A minibinder against a DUF86 domain-containing protein

A protein surface that mixes hydrocarbon with charge poses a problem for any partner. Covering nonpolar side chains releases water and is generally favorable, but covering the charged groups beside them is costly unless they receive new hydrogen bonds or countercharges. The site considered here, on a DUF86 domain-containing protein from Burkholderiales, is such a surface: it is mostly helical, with leucine, isoleucine and phenylalanine set among acidic and basic residues.

The target sequence is: MTDKTPKLLVDALGAMDSIAEFLGGVSFVEYAANKMLRSAVERQFEILGEACTRLAKLESSWIQSVTHLKLAIDLRNRIIHGYDSVDDEIVYFTAKEDLEGLRADLSALLAQRG

The starting binder, a helical miniprotein of 66 residues, is: MMSYEEIEEKAARDAKVFAEEGREILRENPGIDIDDLIYYWADEVAPNNGFQKAFFAQHARKLLRQ

This is the structural model for those sequences.
Amino acid sequence: MTDKTPKLLVDALGAMDSIAEFLGGVSFVEYAANKMLRSAVERQFEILGEACTRLAKLESSWIQSVTHLKLAIDLRNRIIHGYDSVDDEIVYFTAKEDLEGLRADLSALLAQRG
Amino acid sequence: MMSYEEIEEKAARDAKVFAEEGREILRENPGIDIDDLIYYWADEVAPNNGFQKAFFAQHARKLLRQ
């Protein structure tokens, strides 16, 4: 039995790095008009949210203590369940403005294990 | 730190306040883009909180269409 937590932390951080790369310099109007870009970002949020879900199962106290861990999980659930349309506004602005704290907290947790 | 539910509730309250003033602004300035006004106000009420900003904009847009 190996500790899966470091791999899940790396997966979540990698997904957030991809989102930042994909949206660098992209306005909401450009994002909303580009279906390929929206699909790529949504996929990365699915990866991020799945990793966060599994992390929360392994370390349940992190729901309360890790900035936006629950938000990442909840957003993935919105994307997967496929309401009439994924809310591009929520995805874009969460990606642009809300991931820094989550990234910082997960980076710190990964560093503590190494 | 605000919870997910607290962020949604605050965004809805702020949108109601905005809608009361926003209707007057749009009435006096019919050339203003509604979304431009909404996002301008969103930056005031939710600086650097994209999730809150998006919920604010959705609530504000719905209220202005009524």

None of these binders has been made or assayed, and all structures and binding effects are predictions. Each candidate is built from the reference, the best design up to that point, and compared with it. The first reference is the starting binder, which cannot be placed reliably on the target. Edits always refer to binder residues.

Candidate 1. With Gly50 changed to Glu and Phe51 to Ser, predicted binding of the target deteriorates. Both positions lie at the start of the binder's third helix. The pair adds a negative charge and removes a large nonpolar ring, but neither version has a dependable position on the target, so contacts cannot explain the decline. The reference stays.

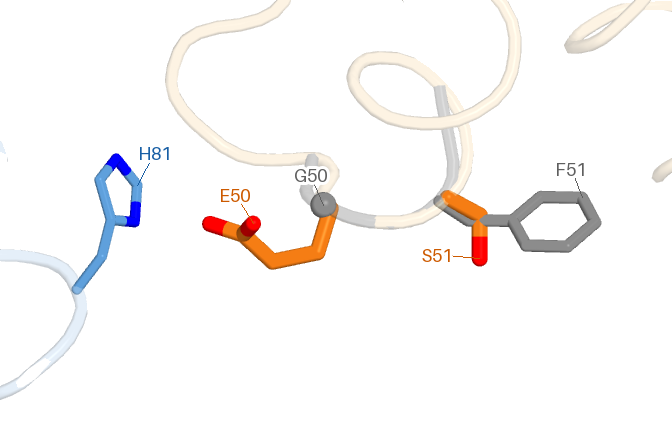
Gly50 to Glu and Phe51 to Ser near target His81, with the old binder laid onto the new pose; old side chains are gray, new ones orange and target residues blue. Dashes in these pictures mark polar contacts in a single prediction; the discussion ignores those that don't recur across predictions.

Candidate 2. It would seem that Gly22 to Ala and Ala54 to Ser leave predicted affinity lower. The former adds a methyl group in the first helix, the latter a hydroxyl in the third. The binding mode is still undefined, so neither can be tied to a lost interaction. Both are discarded.

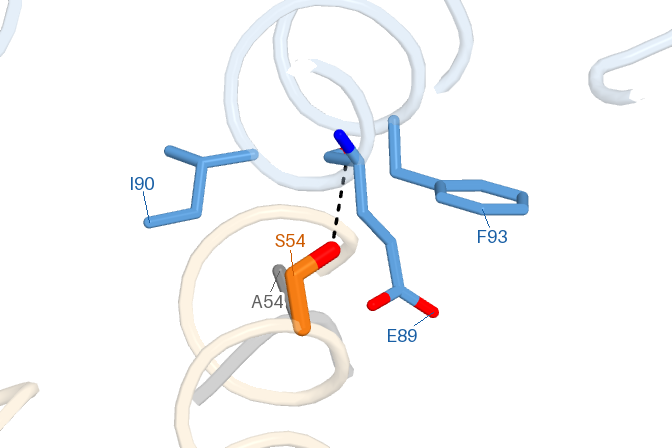
Ala54 to Ser, with target Glu89, Ile90 and Phe93.

Candidate 3. Provided Asn48 to Gly, Ala54 to Trp and Arg61 to Tyr are present, the binder's hold is expected to loosen. The loop before the third helix loses a side chain, while the helix gains aromatic bulk and gives up a positive charge. Again no trustworthy complex emerges to show which edit matters, and the reference is unchanged.

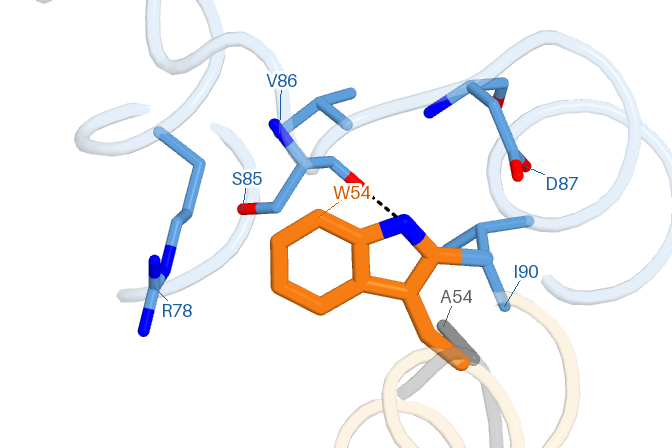
Ala54 to Trp, with the old binder laid onto the new pose and target Arg78, Ser85, Val86, Asp87 and Ile90 drawn.

Candidate 4. Glu9 to Ala, Asn48 to Gly and Asn49 to Ser together appear to have little effect on predicted binding. Removing an acid from the first helix and shortening the loop's side chains leaves the placement as uncertain as before. None of these edits is carried forward.

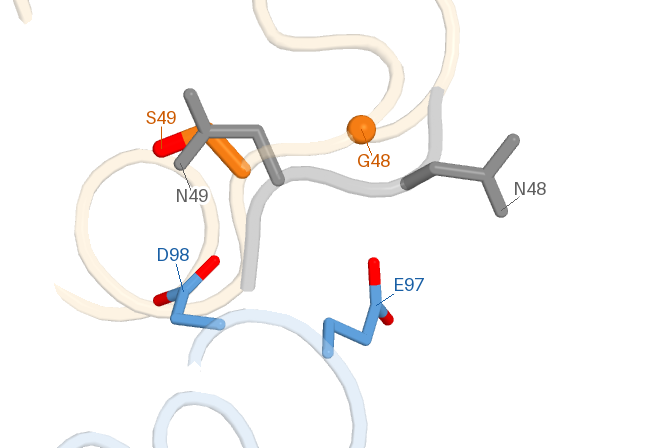
Asn48 to Gly and Asn49 to Ser, with target Glu97 and Asp98.

Candidate 5. For the variant with Asn49 changed to Gln and Phe51 to Leu, computed affinity improves greatly. A well-defined complex appears for the first time. Binder Leu51 rests against target Leu71 and Ile90, and its backbone forms a hydrogen bond with target Asp98; in the preceding loop, Gln49 makes a backbone hydrogen bond with target Glu97. The start of a helix exposes amide NH groups that suit a carboxylate, and leucine may fit the adjoining nonpolar patch in a way that lets this pairing form. The edits arrive together, so neither can take sole credit. This candidate becomes the reference.

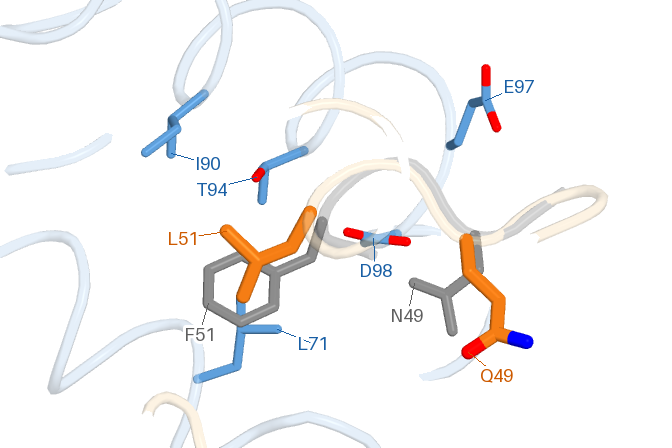
Phe51 to Leu and Asn49 to Gln, with target Leu71, Ile90, Thr94, Glu97 and Asp98.

Candidate 6. Predicted binding after Asn48 to Gly and Phe55 to Met improves. Binder position 48 only grazes target Glu97 and Asp98 with either residue, and Met55 in the third helix makes less contact with target Ile90 than the ring it replaces. Elsewhere, binder Gln58 settles against target Asp87, while binder Tyr4 loses a hydrogen bond to target Arg78 and binder Lys53 leaves target Phe93. These exchanges do not obviously add up to a gain. Glycine may ease the turn into the helix, although it brought no evident benefit in candidates 3 and 4, which lacked a defined complex. Both edits enter the reference.

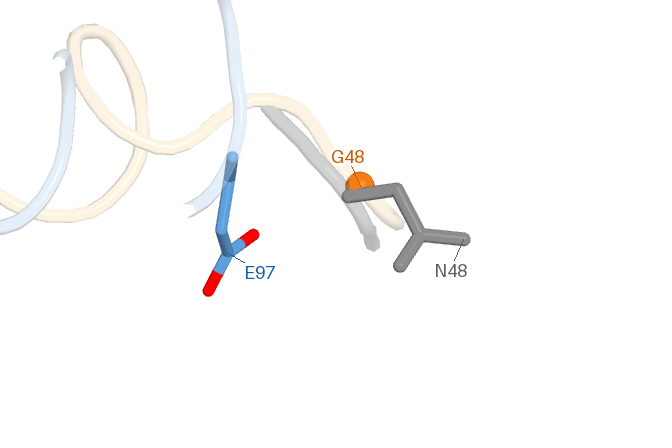
Asn48 to Gly, with target Glu97.

Candidate 7. It would seem that Leu37 to Phe, Tyr40 to Arg, Gln49 to Asn and Leu51 to Glu leave predicted affinity far lower. The complex is no longer well defined. In the reference, binder positions 37 and 40 in the second helix have no lasting contact with the target, and Gln49 only brushes target His68, Glu97 and Asp98. Leu51 is the most engaged of the edited residues, and a carboxylate in its place would face nonpolar Leu71 and Ile90 and lie near acidic Asp98 on the target. That mismatch is a likely cause, though the other edits may contribute. The reference stands.

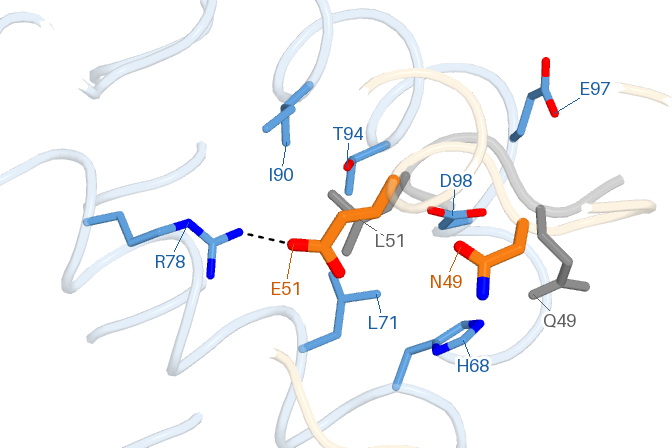
Leu51 to Glu and Gln49 to Asn, with target His68, Leu71, Arg78, Ile90, Thr94, Glu97 and Asp98.

Candidate 8. Provided Tyr4 to Phe, Met55 to Tyr and Lys62 to Pro are present, the modelled hold on the target tightens. Binder Phe4, in the first helix, covers the same target residues as tyrosine: Leu71, Asp74, Leu75 and Arg78. The hydroxyl, whose hydrogen bond was already gone, thus seems dispensable. Tyr55 restores close contact with target Ile90, while position 62 stays clear of the target. The surroundings also shift: binder Met1 moves from target Thr67 to Lys70, Leu51 draws away from target Leu71, Gln58 eases off target Asp87, and Asp43 comes near the like charge of target Glu97. Fuller coverage of Ile90 may help, but cannot be the whole story, since candidate 6 improved while giving it up. All three edits are retained.

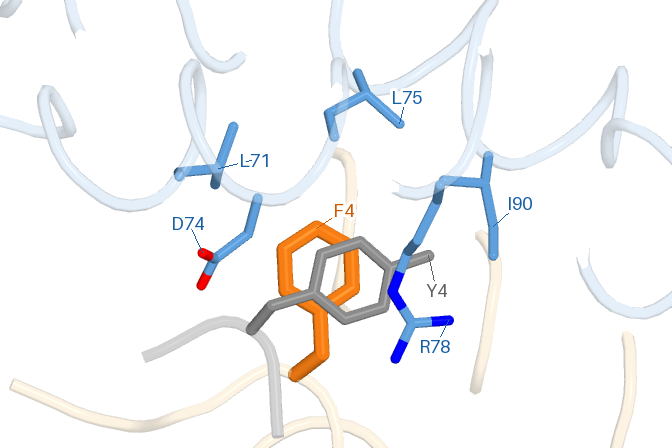
Tyr4 to Phe, with target Leu71, Asp74, Leu75, Arg78 and Ile90.

Candidate 9. Lys16 to Arg and Ala46 to Phe appear to leave predicted binding much as it is. Neither position, one in the first helix and one in the loop after the second, engages the target before or after. Binder Tyr55 gains a hydrogen bond to target Arg78 without evident benefit, perhaps because it merely replaces bonds to water. The edits are not adopted.

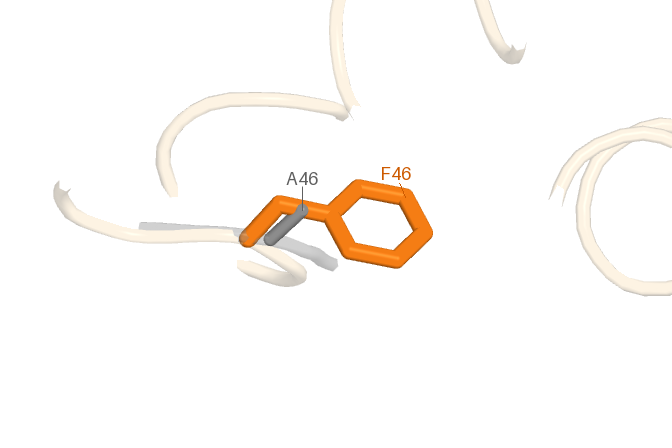
Ala46 to Phe, with no target residue near enough to draw.

Candidate 10. For the variant with Ser3 changed to Thr and Val17 to Ala, computed affinity holds steady. These modest changes, just before and within the first helix, involve no persistent target contact. Binder Met1 slips off target Lys70, which suggests that this terminal contact is worth little. The reference is kept.

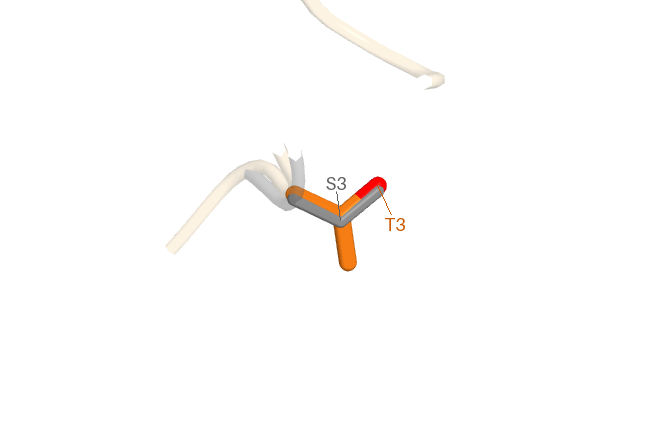
Ser3 to Thr, with no target residue close enough to be shown.

Candidate 11. Predicted binding after Phe4 to Leu and Gly48 to Ser deteriorates. Binder Leu4 still meets target Leu71 and Asp74 but no longer reaches Leu75 or Arg78. A broad ring, as in either tyrosine or phenylalanine, seems better able to span this patch and lie along the arginine side chain. Ser48 skims target Glu97 and Asp98 just as glycine does, though it could restrict the loop. Binder Met1 again leaves target Lys70, a loss tolerated in candidate 10. The smaller footprint at position 4 is the most visible explanation, and neither edit is kept.

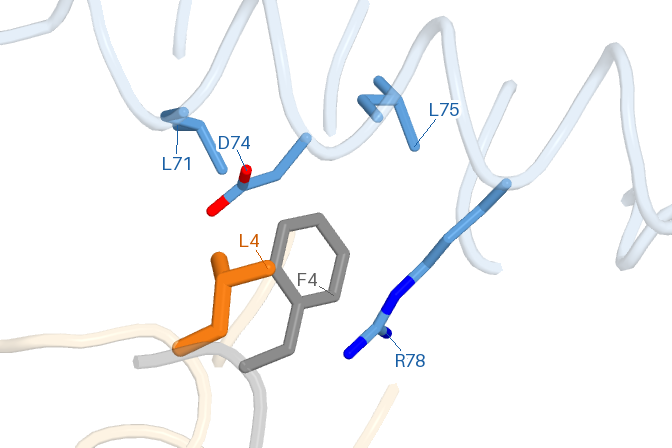
Phe4 to Leu, with target Leu71, Asp74, Leu75 and Arg78.

Candidate 12. It would seem that Arg23 to Lys, Asp33 to Pro, Trp41 to Met and Ala46 to Phe leave predicted affinity higher. The contacts do not account for this: none of these positions, spread over the first two helices and the loops that follow them, touches the target consistently. An effect on the binder's own fold is conceivable, with proline stiffening a loop or the exchanged nonpolar residues fitting together differently. Phe46 gave no gain in different company in candidate 9. All four edits pass into the reference.

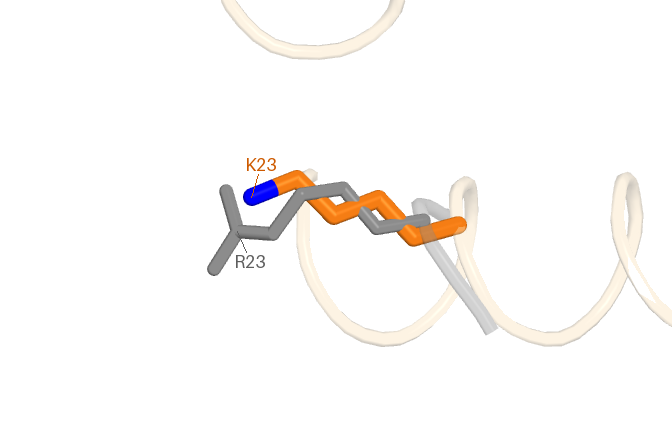
Arg23 to Lys, with no target residue within drawing range.

Candidate 13. Provided Met1 to Tyr, Tyr39 to Trp, Gln49 to Leu and Leu51 to Met are present, the hold is expected to loosen sharply. Binder Met1 lies against target Gln64 and Lys70, whereas Tyr1 only grazes the lysine. In the second helix, Trp39 still covers target Glu89 and Phe93 but loses the hydrogen bond that tyrosine makes to Glu89. Leu49 remains at the fringe of target Glu97 and Asp98, and binder Lys53 no longer lies along Glu97. Met51 keeps target Ile90 and the backbone bond to Asp98, and even adds Leu71 and Thr94, so more contact need not mean a better design. Covering Glu89 while withdrawing a hydrogen-bond partner is one plausible cost. The set is rejected.

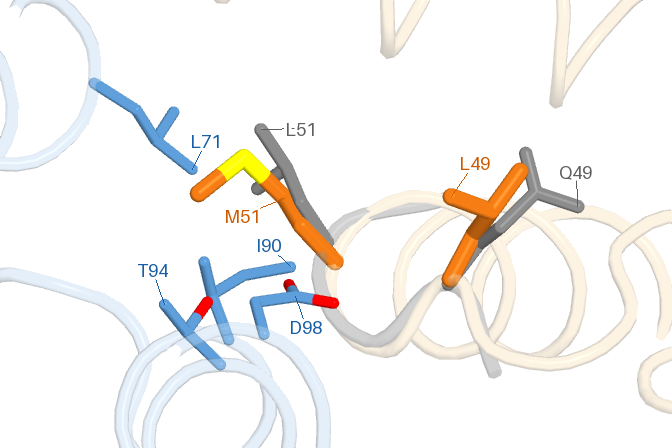
Leu51 to Met and Gln49 to Leu, with target Leu71, Ile90, Thr94 and Asp98.

Candidate 14. Met1 to Gln, Gly50 to Asn and Gln58 to Arg appear to impair predicted binding severely. The binder loses its defined position. In the reference, Met1 touches target Gln64 and Lys70, Gly50 makes a backbone hydrogen bond to target Asp98, and Gln58 hydrogen-bonds to target Asp87. A side chain at position 50 may crowd the approach to Asp98, which would agree with the decline in candidate 1, although neither candidate isolates it. Arginine at 58 might seem a natural partner for Asp87, yet it does not rescue this combination. The reference remains.

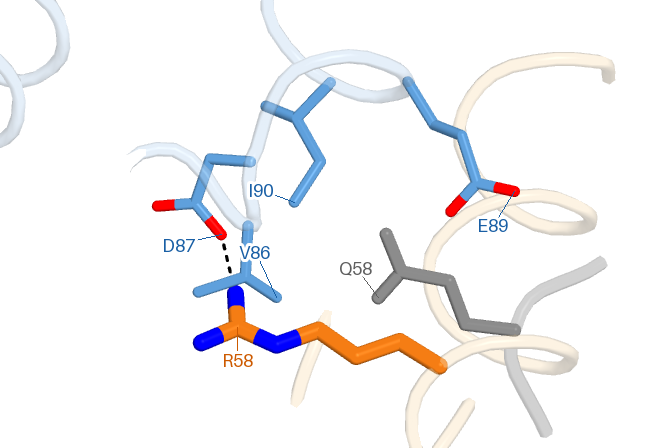
Gln58 to Arg, with target Val86, Asp87, Glu89 and Ile90.

Candidate 15. For the variant with Val17 changed to Ala, Ile34 to Glu and Ala60 to Ser, modelled affinity holds steady. One edit falls in each helix, and none makes lasting contact with the target. The lower hydrophobicity seems tolerated at these positions but offers no advantage, so the edits are set aside.

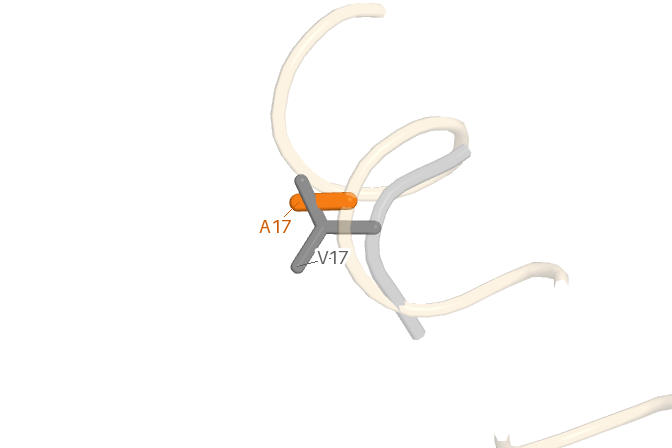
Val17 to Ala, with no target residue near enough to appear.

Candidate 16. Predicted binding after Ala57 to Gly and Arg61 to Phe deteriorates markedly. In the third helix, binder Arg61 forms a salt bridge with target Glu89, and Ala57 lightly touches the same residue; neither replacement reaches the target. Binder Tyr39 also loses both its hydrogen bond and its close contact with Glu89, and Met1 leaves target Gln64. The arginine probably anchors a cluster around this carboxylate, a reading compatible with candidate 3, though glycine may also weaken the helix. Both edits are dropped.

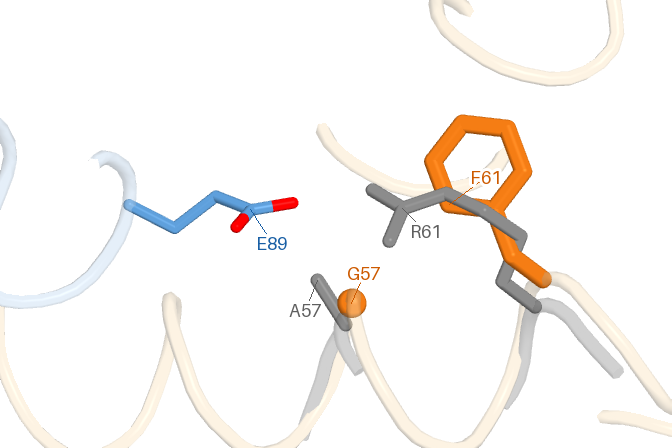
Arg61 to Phe and Ala57 to Gly, with target Glu89.

Candidate 17. It would seem that Glu9 to Ala and Phe18 to Tyr leave predicted affinity about where it was. Both lie in the first helix, out of steady contact with the target. Binder Met1 parts from target Gln64 at no apparent cost, so that loss is unlikely to explain the previous result. The reference is unchanged.

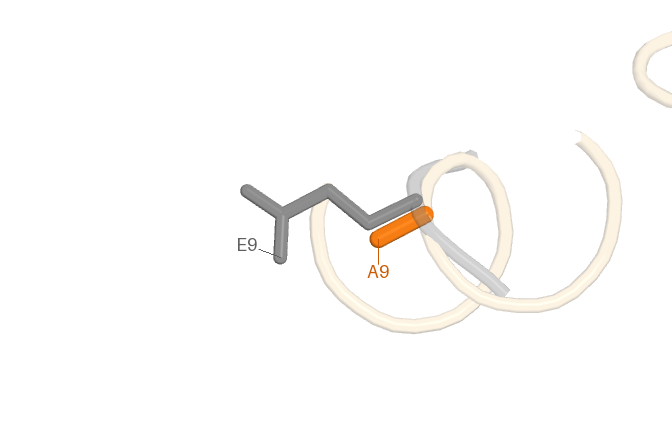
Glu9 to Ala, with no target residue close enough to draw.

The best design overall is candidate 12, which accumulates the edits retained from candidates 5, 6 and 8. It has a confidently modelled interface and is predicted to bind far better than the starting binder.

Its sequence is: MMSFEEIEEKAARDAKVFAEEGKEILRENPGIPIDDLIYYMADEVFPGQGLQKAYFAQHARPLLRQ

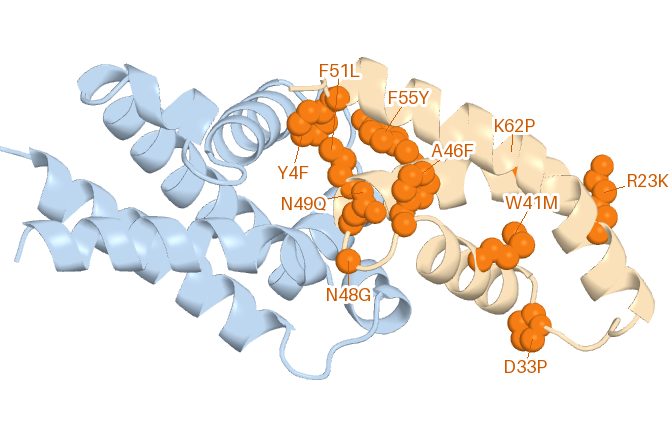
The final complex, with the target in pale blue, the binder in pale orange and side chains that differ from the start as orange spheres.

The predictions favor a binder that covers the target's nonpolar patches while supplying partners to the acids around them. Its third helix carries much of the interface. Gly50 and Leu51 present their backbone to target Asp98, Leu51 and an aromatic Tyr55 cover target Ile90, and the small Ala54 fits against target Glu89, Ile90 and Phe93. Along the same helix, Lys53 forms a salt bridge with target Glu97, Gln58 a hydrogen bond with target Asp87, and Arg61 a salt bridge with target Glu89. From the second helix, Tyr39 adds a hydroxyl for Glu89 and a ring for Phe93. From the first, an aromatic residue at position 4 spans target Leu71, Asp74, Leu75 and Arg78, with binder Glu5 countering the arginine's charge.

The same predictions argue against a side chain at binder position 50, a polar or acidic residue at 51, departures from alanine at 54, a smaller aliphatic residue at 4, and removal of the partners that positions 39 and 61 offer to target Glu89. Each of these preferences is inferred from edits made in combination. The contacts of binder Met1 seem expendable, and the repulsion expected between binder Asp43 and target Glu97 is tolerated, though its relief remains unexplored.